Nanobody variants against a Bro-N domain-containing protein

The target is a Bro-N domain-containing protein, or possibly one domain of it: MNELKLFENRQIRSTWDDEKEEWFFSIVDIVGALTESSNPRRYWSDLKRKITDEESGIELYEKIVQLKMQSSNGKFYSTDAADMAGIFRIIQSIPSPKAEPFKLWL

The starting nanobody, numbered straight along the chain: QVQLVESGGGLVQPGGSLRLSCVASGFISTKIMANWFRQAPGKEREFVAGVDAGGTDTYYADSVKGRFTVSRDDAKNTVYLQMNSLKPEDTGVYYCKRWDLRLDTPLWGQGTQVTVSS

Predicted complex (target, then binder):
Amino acid sequence: MNELKLFENRQIRSTWDDEKEEWFFSIVDIVGALTESSNPRRYWSDLKRKITDEESGIELYEKIVQLKMQSSNGKFYSTDAADMAGIFRIIQSIPSPKAEPFKLWL
Amino acid sequence: QVQLVESGGGLVQPGGSLRLSCVASGFISTKIMANWFRQAPGKEREFVAGVDAGGTDTYYADSVKGRFTVSRDDAKNTVYLQMNSLKPEDTGVYYCKRWDLRLDTPLWGQGTQVTVSS
Repeated sequence: MNELKLFENRQIRSTWDDEKEEWFFSIVDIVGALTESSNPRRYWSDLKRKITDEESGIELYEKIVQLKMQSSNGKFYSTDAADMAGIFRIIQSIPSPKAEPFKLWL
Repeated sequence: QVQLVESGGGLVQPGGSLRLSCVASGFISTKIMANWFRQAPGKEREFVAGVDAGGTDTYYADSVKGRFTVSRDDAKNTVYLQMNSLKPEDTGVYYCKRWDLRLDTPLWGQGTQVTVSS
């Protein structure tokens, strides 16, 4: 079951995960919405590596899953996703004035 | 319940190599990362290496970068740790760890002993 929501006119993809029975959200979509990066996939890749280089951050990363999510071209691709708790933790590592509005929007 | 079983540990001289394996008995999600930790006597358990889902990205503690290589073979439910240029400081019990999504809890193996001694 997939759901499409917009934060400040940016698509945030979500899907229901049957194993954990939770909603999971596309991390790259959230990074794009919060950072205005021209390359949110690269931003996430760099942040992911920074988090795991800090040994205390590996516990967060253990819970990230790859889920197939539909892209704008209609095809499904494996996408890093986290549940709401993981998203809140990741947002703490993104310096952005949009972080608090985004938390309320969720 | 799924069990993780490590193997491949042993006694080796400094500069030697070992290859560890971690096999899962039963279903374990392939969409989540797999990790290796170690614990030396009198120290806390520490992260060693991890590989994300699909095997595309790998992560290493600074103390093992360039010497250890982590990989996974999801068809065999197995995660590997190739350890080269071993040092006495690498001595310890090596554990594999996976997050169990269904139970939302960590799953640990029982560990395999690695001893690097001259």

Every structure and binding outcome here is computed, not measured.

Relative to the starting design, our first incumbent, K31R with Y59D and D104T seems to strongly disfavor complex formation in the model. Originally, binder Lys31 in CDR1 forms salt bridges with target Asp17 and Glu19, Tyr59 in CDR2 rests against target Arg49, Thr52 and Tyr61, and Asp104 in CDR3 pairs with target Lys20. The variant has no reliable placement. Giving up a ring and a charge pair could both hurt, but the swaps aren't tested separately.

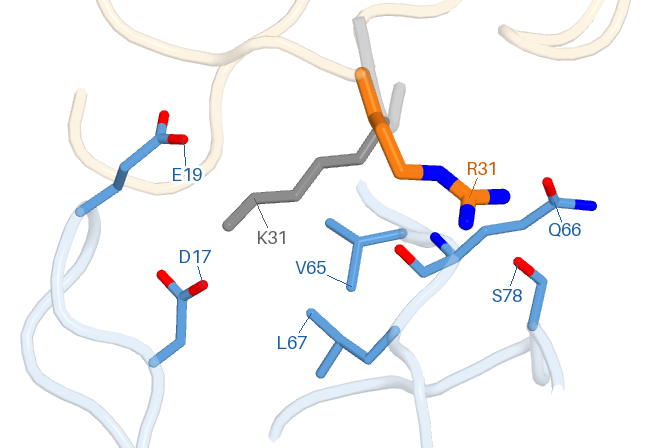
K31R overlaid on the earlier pose near target Asp17, Glu19 and Gln66, with the old side chain gray, the new one orange and target residues blue. Here and below, any dashes link polar atoms that lie close in one sampled model; the text goes by what most predictions agree on, which may be fewer bonds.

Basically, T58N in CDR2 leaves predicted binding about where it was. Binder Thr58 makes a backbone hydrogen bond to target Arg49, while Asn58 holds no lasting contact. In CDR1, Lys31 loses its salt bridges as Ser29 and Thr30 gain hydrogen bonds to target Glu19 and Asp17. The changes may cancel, and the incumbent stays.

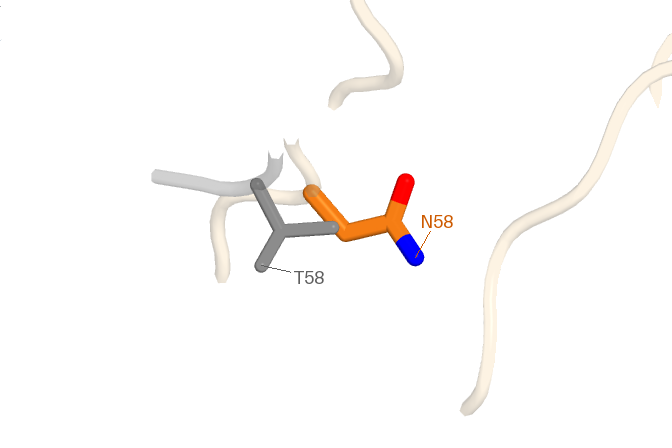
T58N, with no target residue near enough to draw.

With S29A in CDR1, the binder is predicted to bind more readily, and this becomes the incumbent. Serine and alanine alike only graze target Glu19. Next door, binder Thr30 gains hydrogen bonds to target Asp17 and Glu19, while Lys31 loses its salt bridges. The loop may settle differently, but T58N causes a similar exchange without benefit, so the contacts don't fully explain the gain.

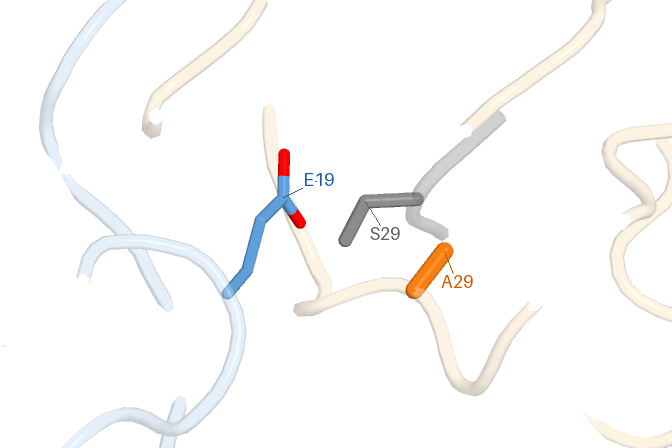
S29A beside target Glu19.

Relative to the incumbent, A53S in CDR2 is predicted to sharply disfavor complex formation. Binder Ala53 sits against Val65 and Gln66 on a target strand, and with serine the model finds no convincing complex. A hydroxyl needs a hydrogen-bond partner to repay the water it sheds, and perhaps it lacks one in this arrangement.

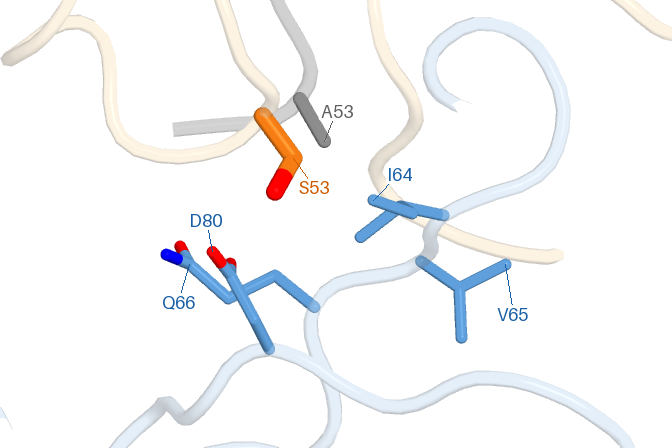
A53S near target Ile64, Val65, Gln66 and Asp80.

Combining I32F, D57N and Y59I pushes predicted binding far downward. In the incumbent, Ile32 of CDR1 lies against target Glu62, Lys63 and Val65, Asp57 of CDR2 skims target Lys48 and Tyr61, and Tyr59 hydrogen-bonds to that tyrosine. The variant doesn't dock convincingly. Phenylalanine adds bulk, asparagine removes a charge and isoleucine can't keep the side-chain hydrogen bond, so there are several suspects.

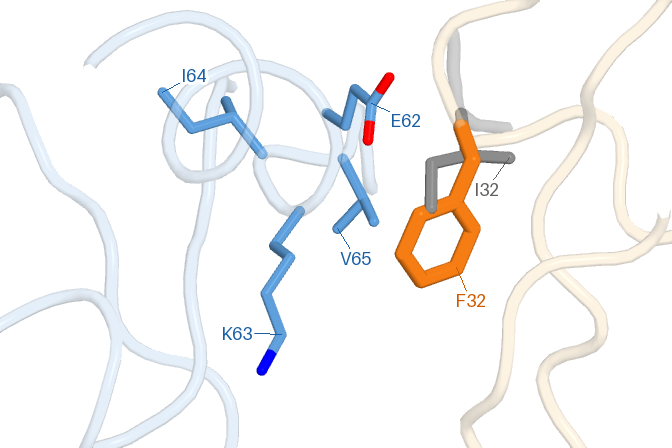
I32F beside target Glu62, Lys63, Ile64 and Val65.

With K97H in CDR3, the binder is expected to bind much less readily. Binder Lys97 forms a salt bridge with Glu62 on a target helix, and the histidine variant has no dependable pose. Histidine is shorter and mostly neutral, so it probably can't replace that pairing in this geometry.

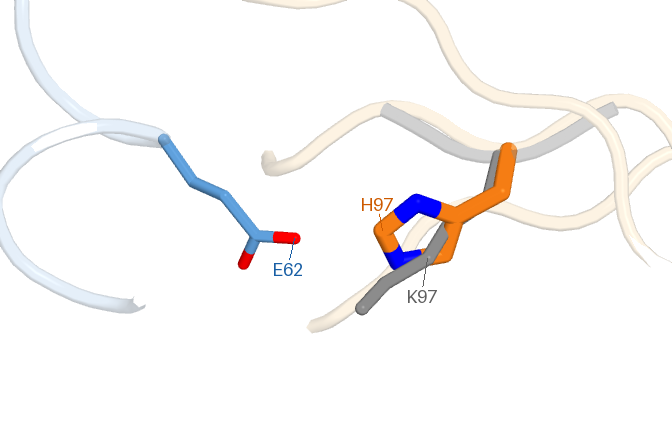
K97H overlaid on the earlier pose, next to target Glu62.

Against the incumbent, I32V with Y59T and W99L seems to heavily disfavor the modelled complex. Each swap shrinks a binder side chain that touches the target: Ile32 against Glu62, Lys63 and Val65, Tyr59 against Tyr61, and CDR3's Trp99 against Lys63. No clear binding mode remains, plausibly because too much packing surface goes at once.

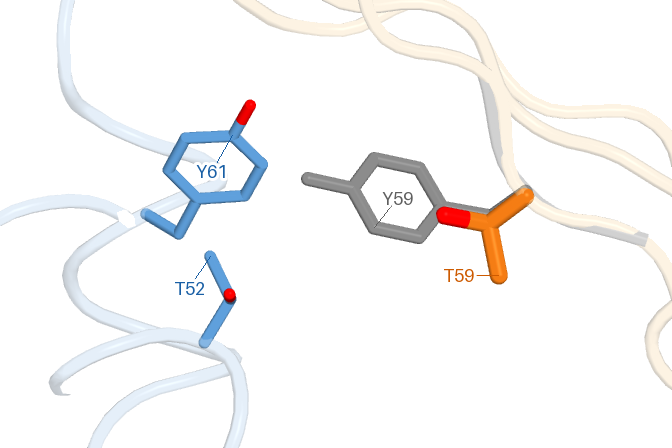
Y59T overlaid on the earlier pose, near target Thr52 and Tyr61.

Basically, I32K alone sends predicted binding steeply downward. It puts a positive charge where binder Ile32 meets target Val65 and Lys63, and the model can't place the result with confidence. Target Glu62 is nearby, but a long charged chain apparently suits this partly greasy spot poorly.

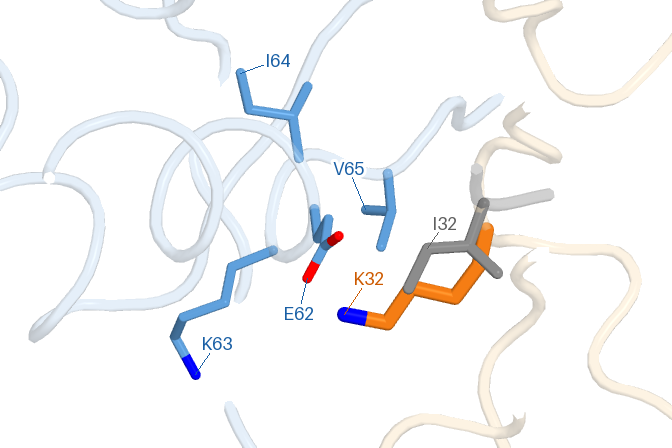
I32K beside target Glu62, Lys63, Ile64 and Val65.

With K31N, A53S and Y59I together, the binder is predicted to bind more readily, giving a new incumbent in a shifted pose. Binder Asn31 keeps the backbone-to-backbone hydrogen bond with target Gln66 but drops lysine's other contacts there. Ser53 makes a backbone hydrogen bond to Gln66, where alanine only packed. Ile59 gives up tyrosine's hydrogen bond to target Tyr61 but packs across target Lys48, Arg49, Thr52 and Tyr61. Binder Thr30 lets go, while Met33 reaches target Ile64 and framework Phe37 reaches target Ile58 and Glu62.

A53S does badly alone, so its effect evidently depends on its company. The new seating may be what accommodates it, and no single swap can claim the gain.

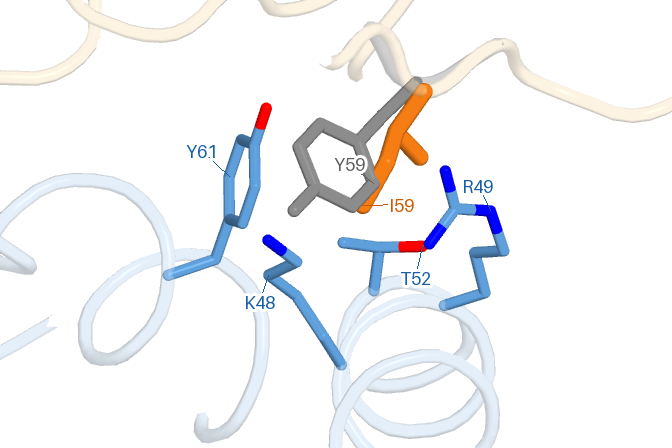
Y59I near target Lys48, Arg49, Thr52 and Tyr61, with the old binder overlaid on the new pose.

Relative to that incumbent, G50I with W99Y and L101W is predicted to disfavor complex formation. In CDR2, Ile50 trades glycine's backbone hydrogen bond to target Tyr61 for packing on Tyr61 and Glu62. In CDR3, Tyr99 still touches target Glu62 and Lys63 but lacks tryptophan's hydrogen bond to Glu62 and its reach to Glu59. Trp101 keeps leucine's contacts with target Lys20 and Phe24, leaves Lys63 and adds Asp17 and Val65. Binder Ile32 loses target Val65, and Phe37 loses Ile58 and Glu62, so the added bulk may disturb the fit elsewhere.

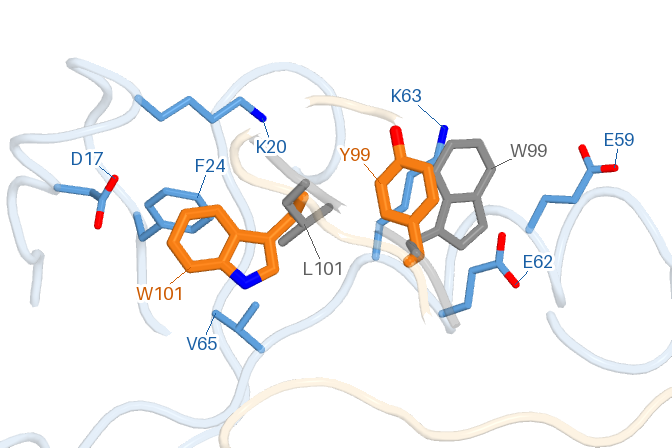
L101W and W99Y among target Asp17, Lys20, Phe24, Glu62, Lys63 and Val65.

Together, I32Y, N35K and D57Y push computed binding a long way down. In the incumbent, Ile32 rests on target Lys63 and Val65, Asn35 of CDR1 brushes target Tyr61 and Glu62, and Asp57 forms salt bridges with target Lys48 and Arg49. The variant yields no trustworthy complex. Losing the acid opposite that basic patch looks costly, though crowding could matter too.

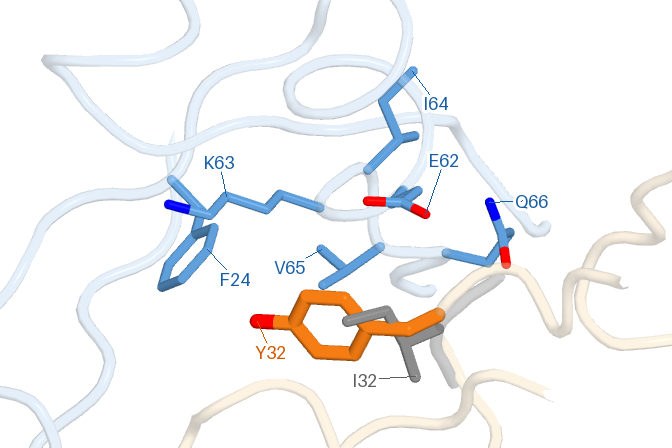
I32Y overlaid on the earlier pose, near target Phe24, Lys63 and Val65.

With I32Y on its own, the binder is expected to bind far less readily. Binder Tyr32 keeps target Val65 and hydrogen-bonds to Lys20, but leaves Lys63. Binder Gly50 and Trp99 lose their hydrogen bonds to target Tyr61 and Glu62, and Asp57 comes close to the like-charged target Asp80. The ring is probably too large to fit without disturbing the rest.

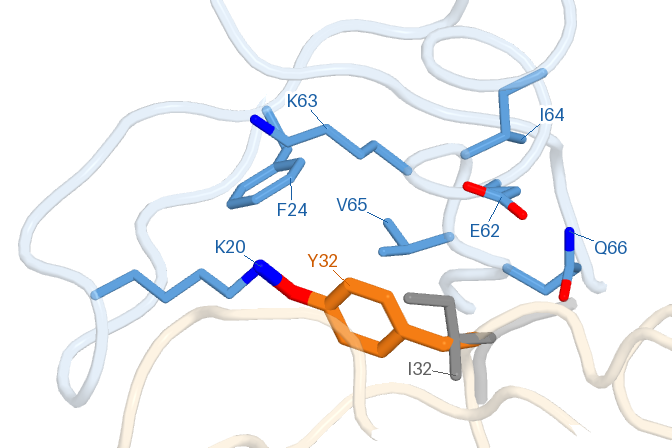
I32Y near target Lys20, Phe24, Lys63 and Val65.

Relative to the incumbent, N31K with I32T and K97H seems to favor complex formation in the model, and the set is carried forward. Binder Lys31 keeps the backbone pairing with target Gln66 and adds a salt bridge to Asp17. Thr32 only skims target Ile64, Val65 and Gln66, where isoleucine packed on Lys63 and Val65. His97 replaces the salt bridge to target Glu62 with a hydrogen bond. Binder Asn35 now hydrogen-bonds to target Tyr61 and framework Phe47 gains target Thr52, though Gly50 loses its hydrogen bond.

K97H does badly alone in the earlier pose, so context seems to matter again. A smaller residue at 32 might help the binder settle, but nothing isolates it.

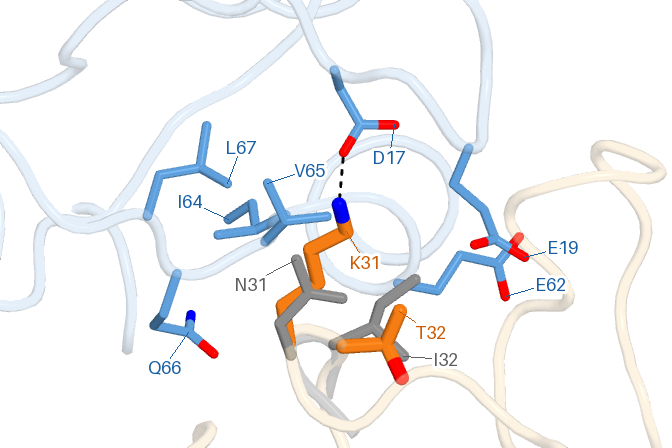
N31K and I32T near target Asp17, Glu19, Ile64, Val65 and Gln66.

Basically, N35S with G50N and D52N drives predicted binding sharply downward, leaving no credible pose. Serine shortens binder Asn35, which bonds to target Tyr61, and Asn50 adds a side chain where glycine grazes that same ring. Binder Asp52 in CDR2 lies on target Gln66 near Asp80, so neutralizing it could ease repulsion. Any such relief appears outweighed.

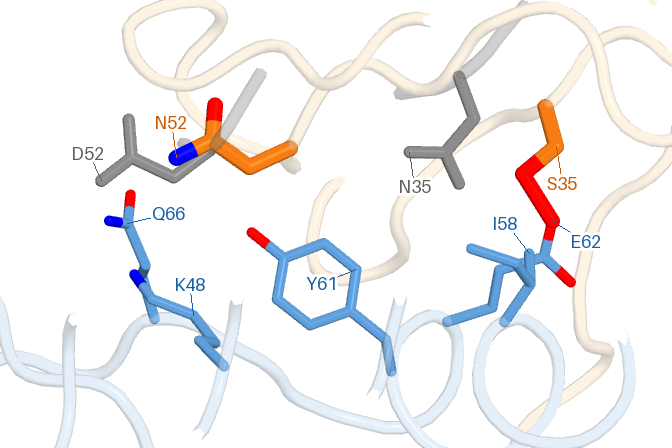
N35S and D52N near target Lys48, Ile58, Tyr61, Glu62 and Gln66.

With V51I in CDR2, the binder is predicted to bind much less readily. Both side chains hardly meet target Tyr61, yet binder Met33 loses target Ile64 and Asp104 loses its packing on target Lys20. The extra carbon might disturb the binder's own packing, but the contacts don't account for so large a drop.

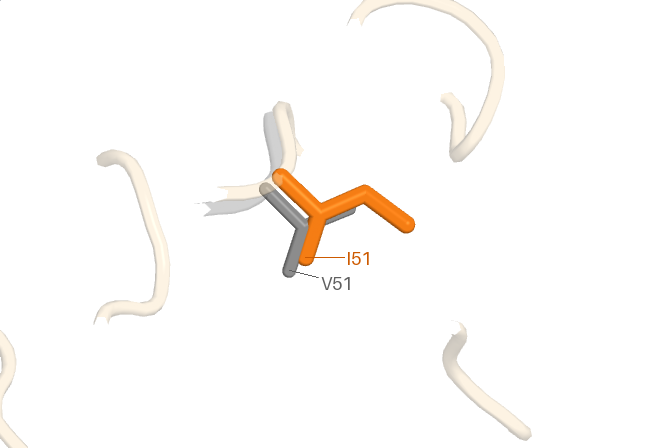
V51I, with no target residue within drawing range.

Against the incumbent, K31I with S53G and D104S is expected to strongly disfavor complex formation. The swaps remove the charges that pair binder Lys31 with target Asp17 and binder Asp104 with target Lys20, plus the serine side chain beside target Gln66. The model can't settle on a complex. The lost salt bridges are plausible causes, as is a looser CDR2.

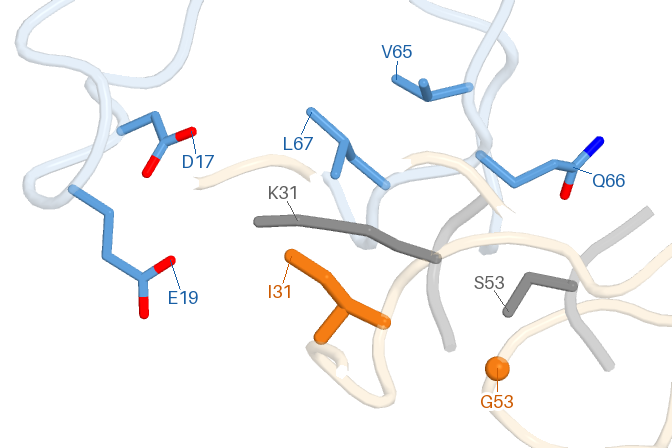
K31I and S53G near target Asp17, Glu19, Val65, Gln66 and Leu67.

Finally, S53A with I59Y and H97K, all returns to starting residues, pushes predicted binding far downward. Binder Ala53 still touches target Gln66 but lacks the backbone hydrogen bond. Tyr59 hydrogen-bonds to target Tyr61 and touches Thr52 but abandons Lys48 and Arg49, and Lys97 regains its salt bridge with target Glu62. Binder Asn35 switches from target Tyr61 to Glu62, and Met33 loses target Ile64. Residues that suit the original arrangement apparently suit this one poorly.

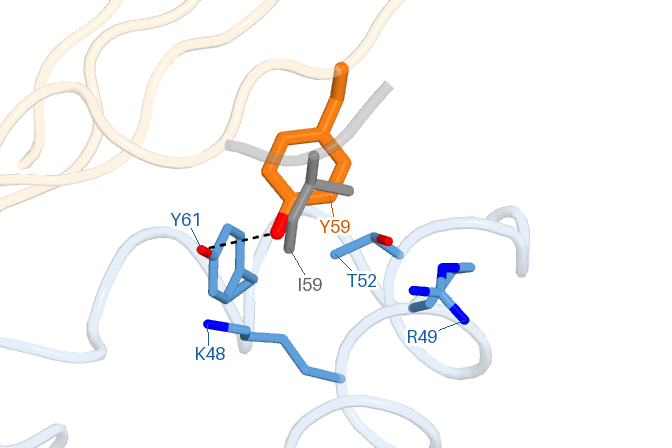
I59Y near target Lys48, Arg49, Thr52 and Tyr61.

The best design overall carries S29A, I32T, A53S, Y59I and K97H, with Lys31 restored. Its modelled interface is confident, and its predicted binding is far better than the start's: QVQLVESGGGLVQPGGSLRLSCVASGFIATKTMANWFRQAPGKEREFVAGVDSGGTDTIYADSVKGRFTVSRDDAKNTVYLQMNSLKPEDTGVYYCHRWDLRLDTPLWGQGTQVTVSS

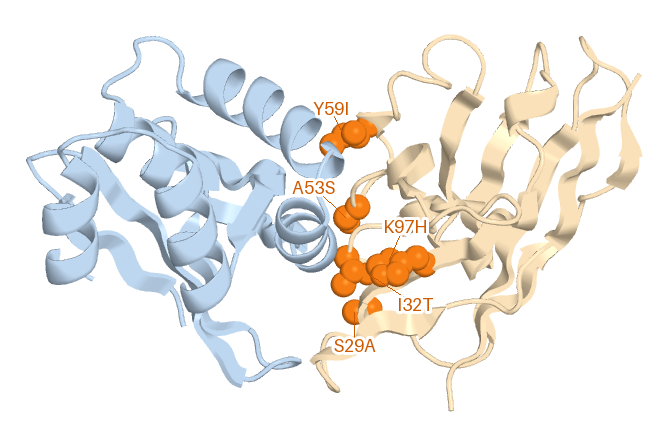
The whole final complex, with the target pale blue, the binder pale orange and side chains that differ from the start as orange spheres.

So what does this target want? The predictions favor a nonpolar surface over its Ile58, Tyr61 and Ile64, supplied by binder Met33, Phe37, Phe47 and Ile59, with Asn35 hydrogen-bonding to Tyr61. Target Gln66 takes backbone hydrogen bonds from binder positions 31 and 53, target Glu62 and Lys63 take His97 and Trp99 respectively, and binder Leu101 covers target Glu19, Lys20 and Val65. Around these, the favored design matches charges: binder Lys31 to target Asp17, Asp57 to Lys48 and Arg49, and Asp104 to Lys20.

The predictions argue against tyrosine or lysine at binder position 32 and isoleucine at 51. Enlarging Gly50 or stripping the paired charges also looks risky, though those swaps come only in groups. Ser53 and His97 each fare badly when introduced alone, so the predictions favor keeping them with the swaps that accompany them.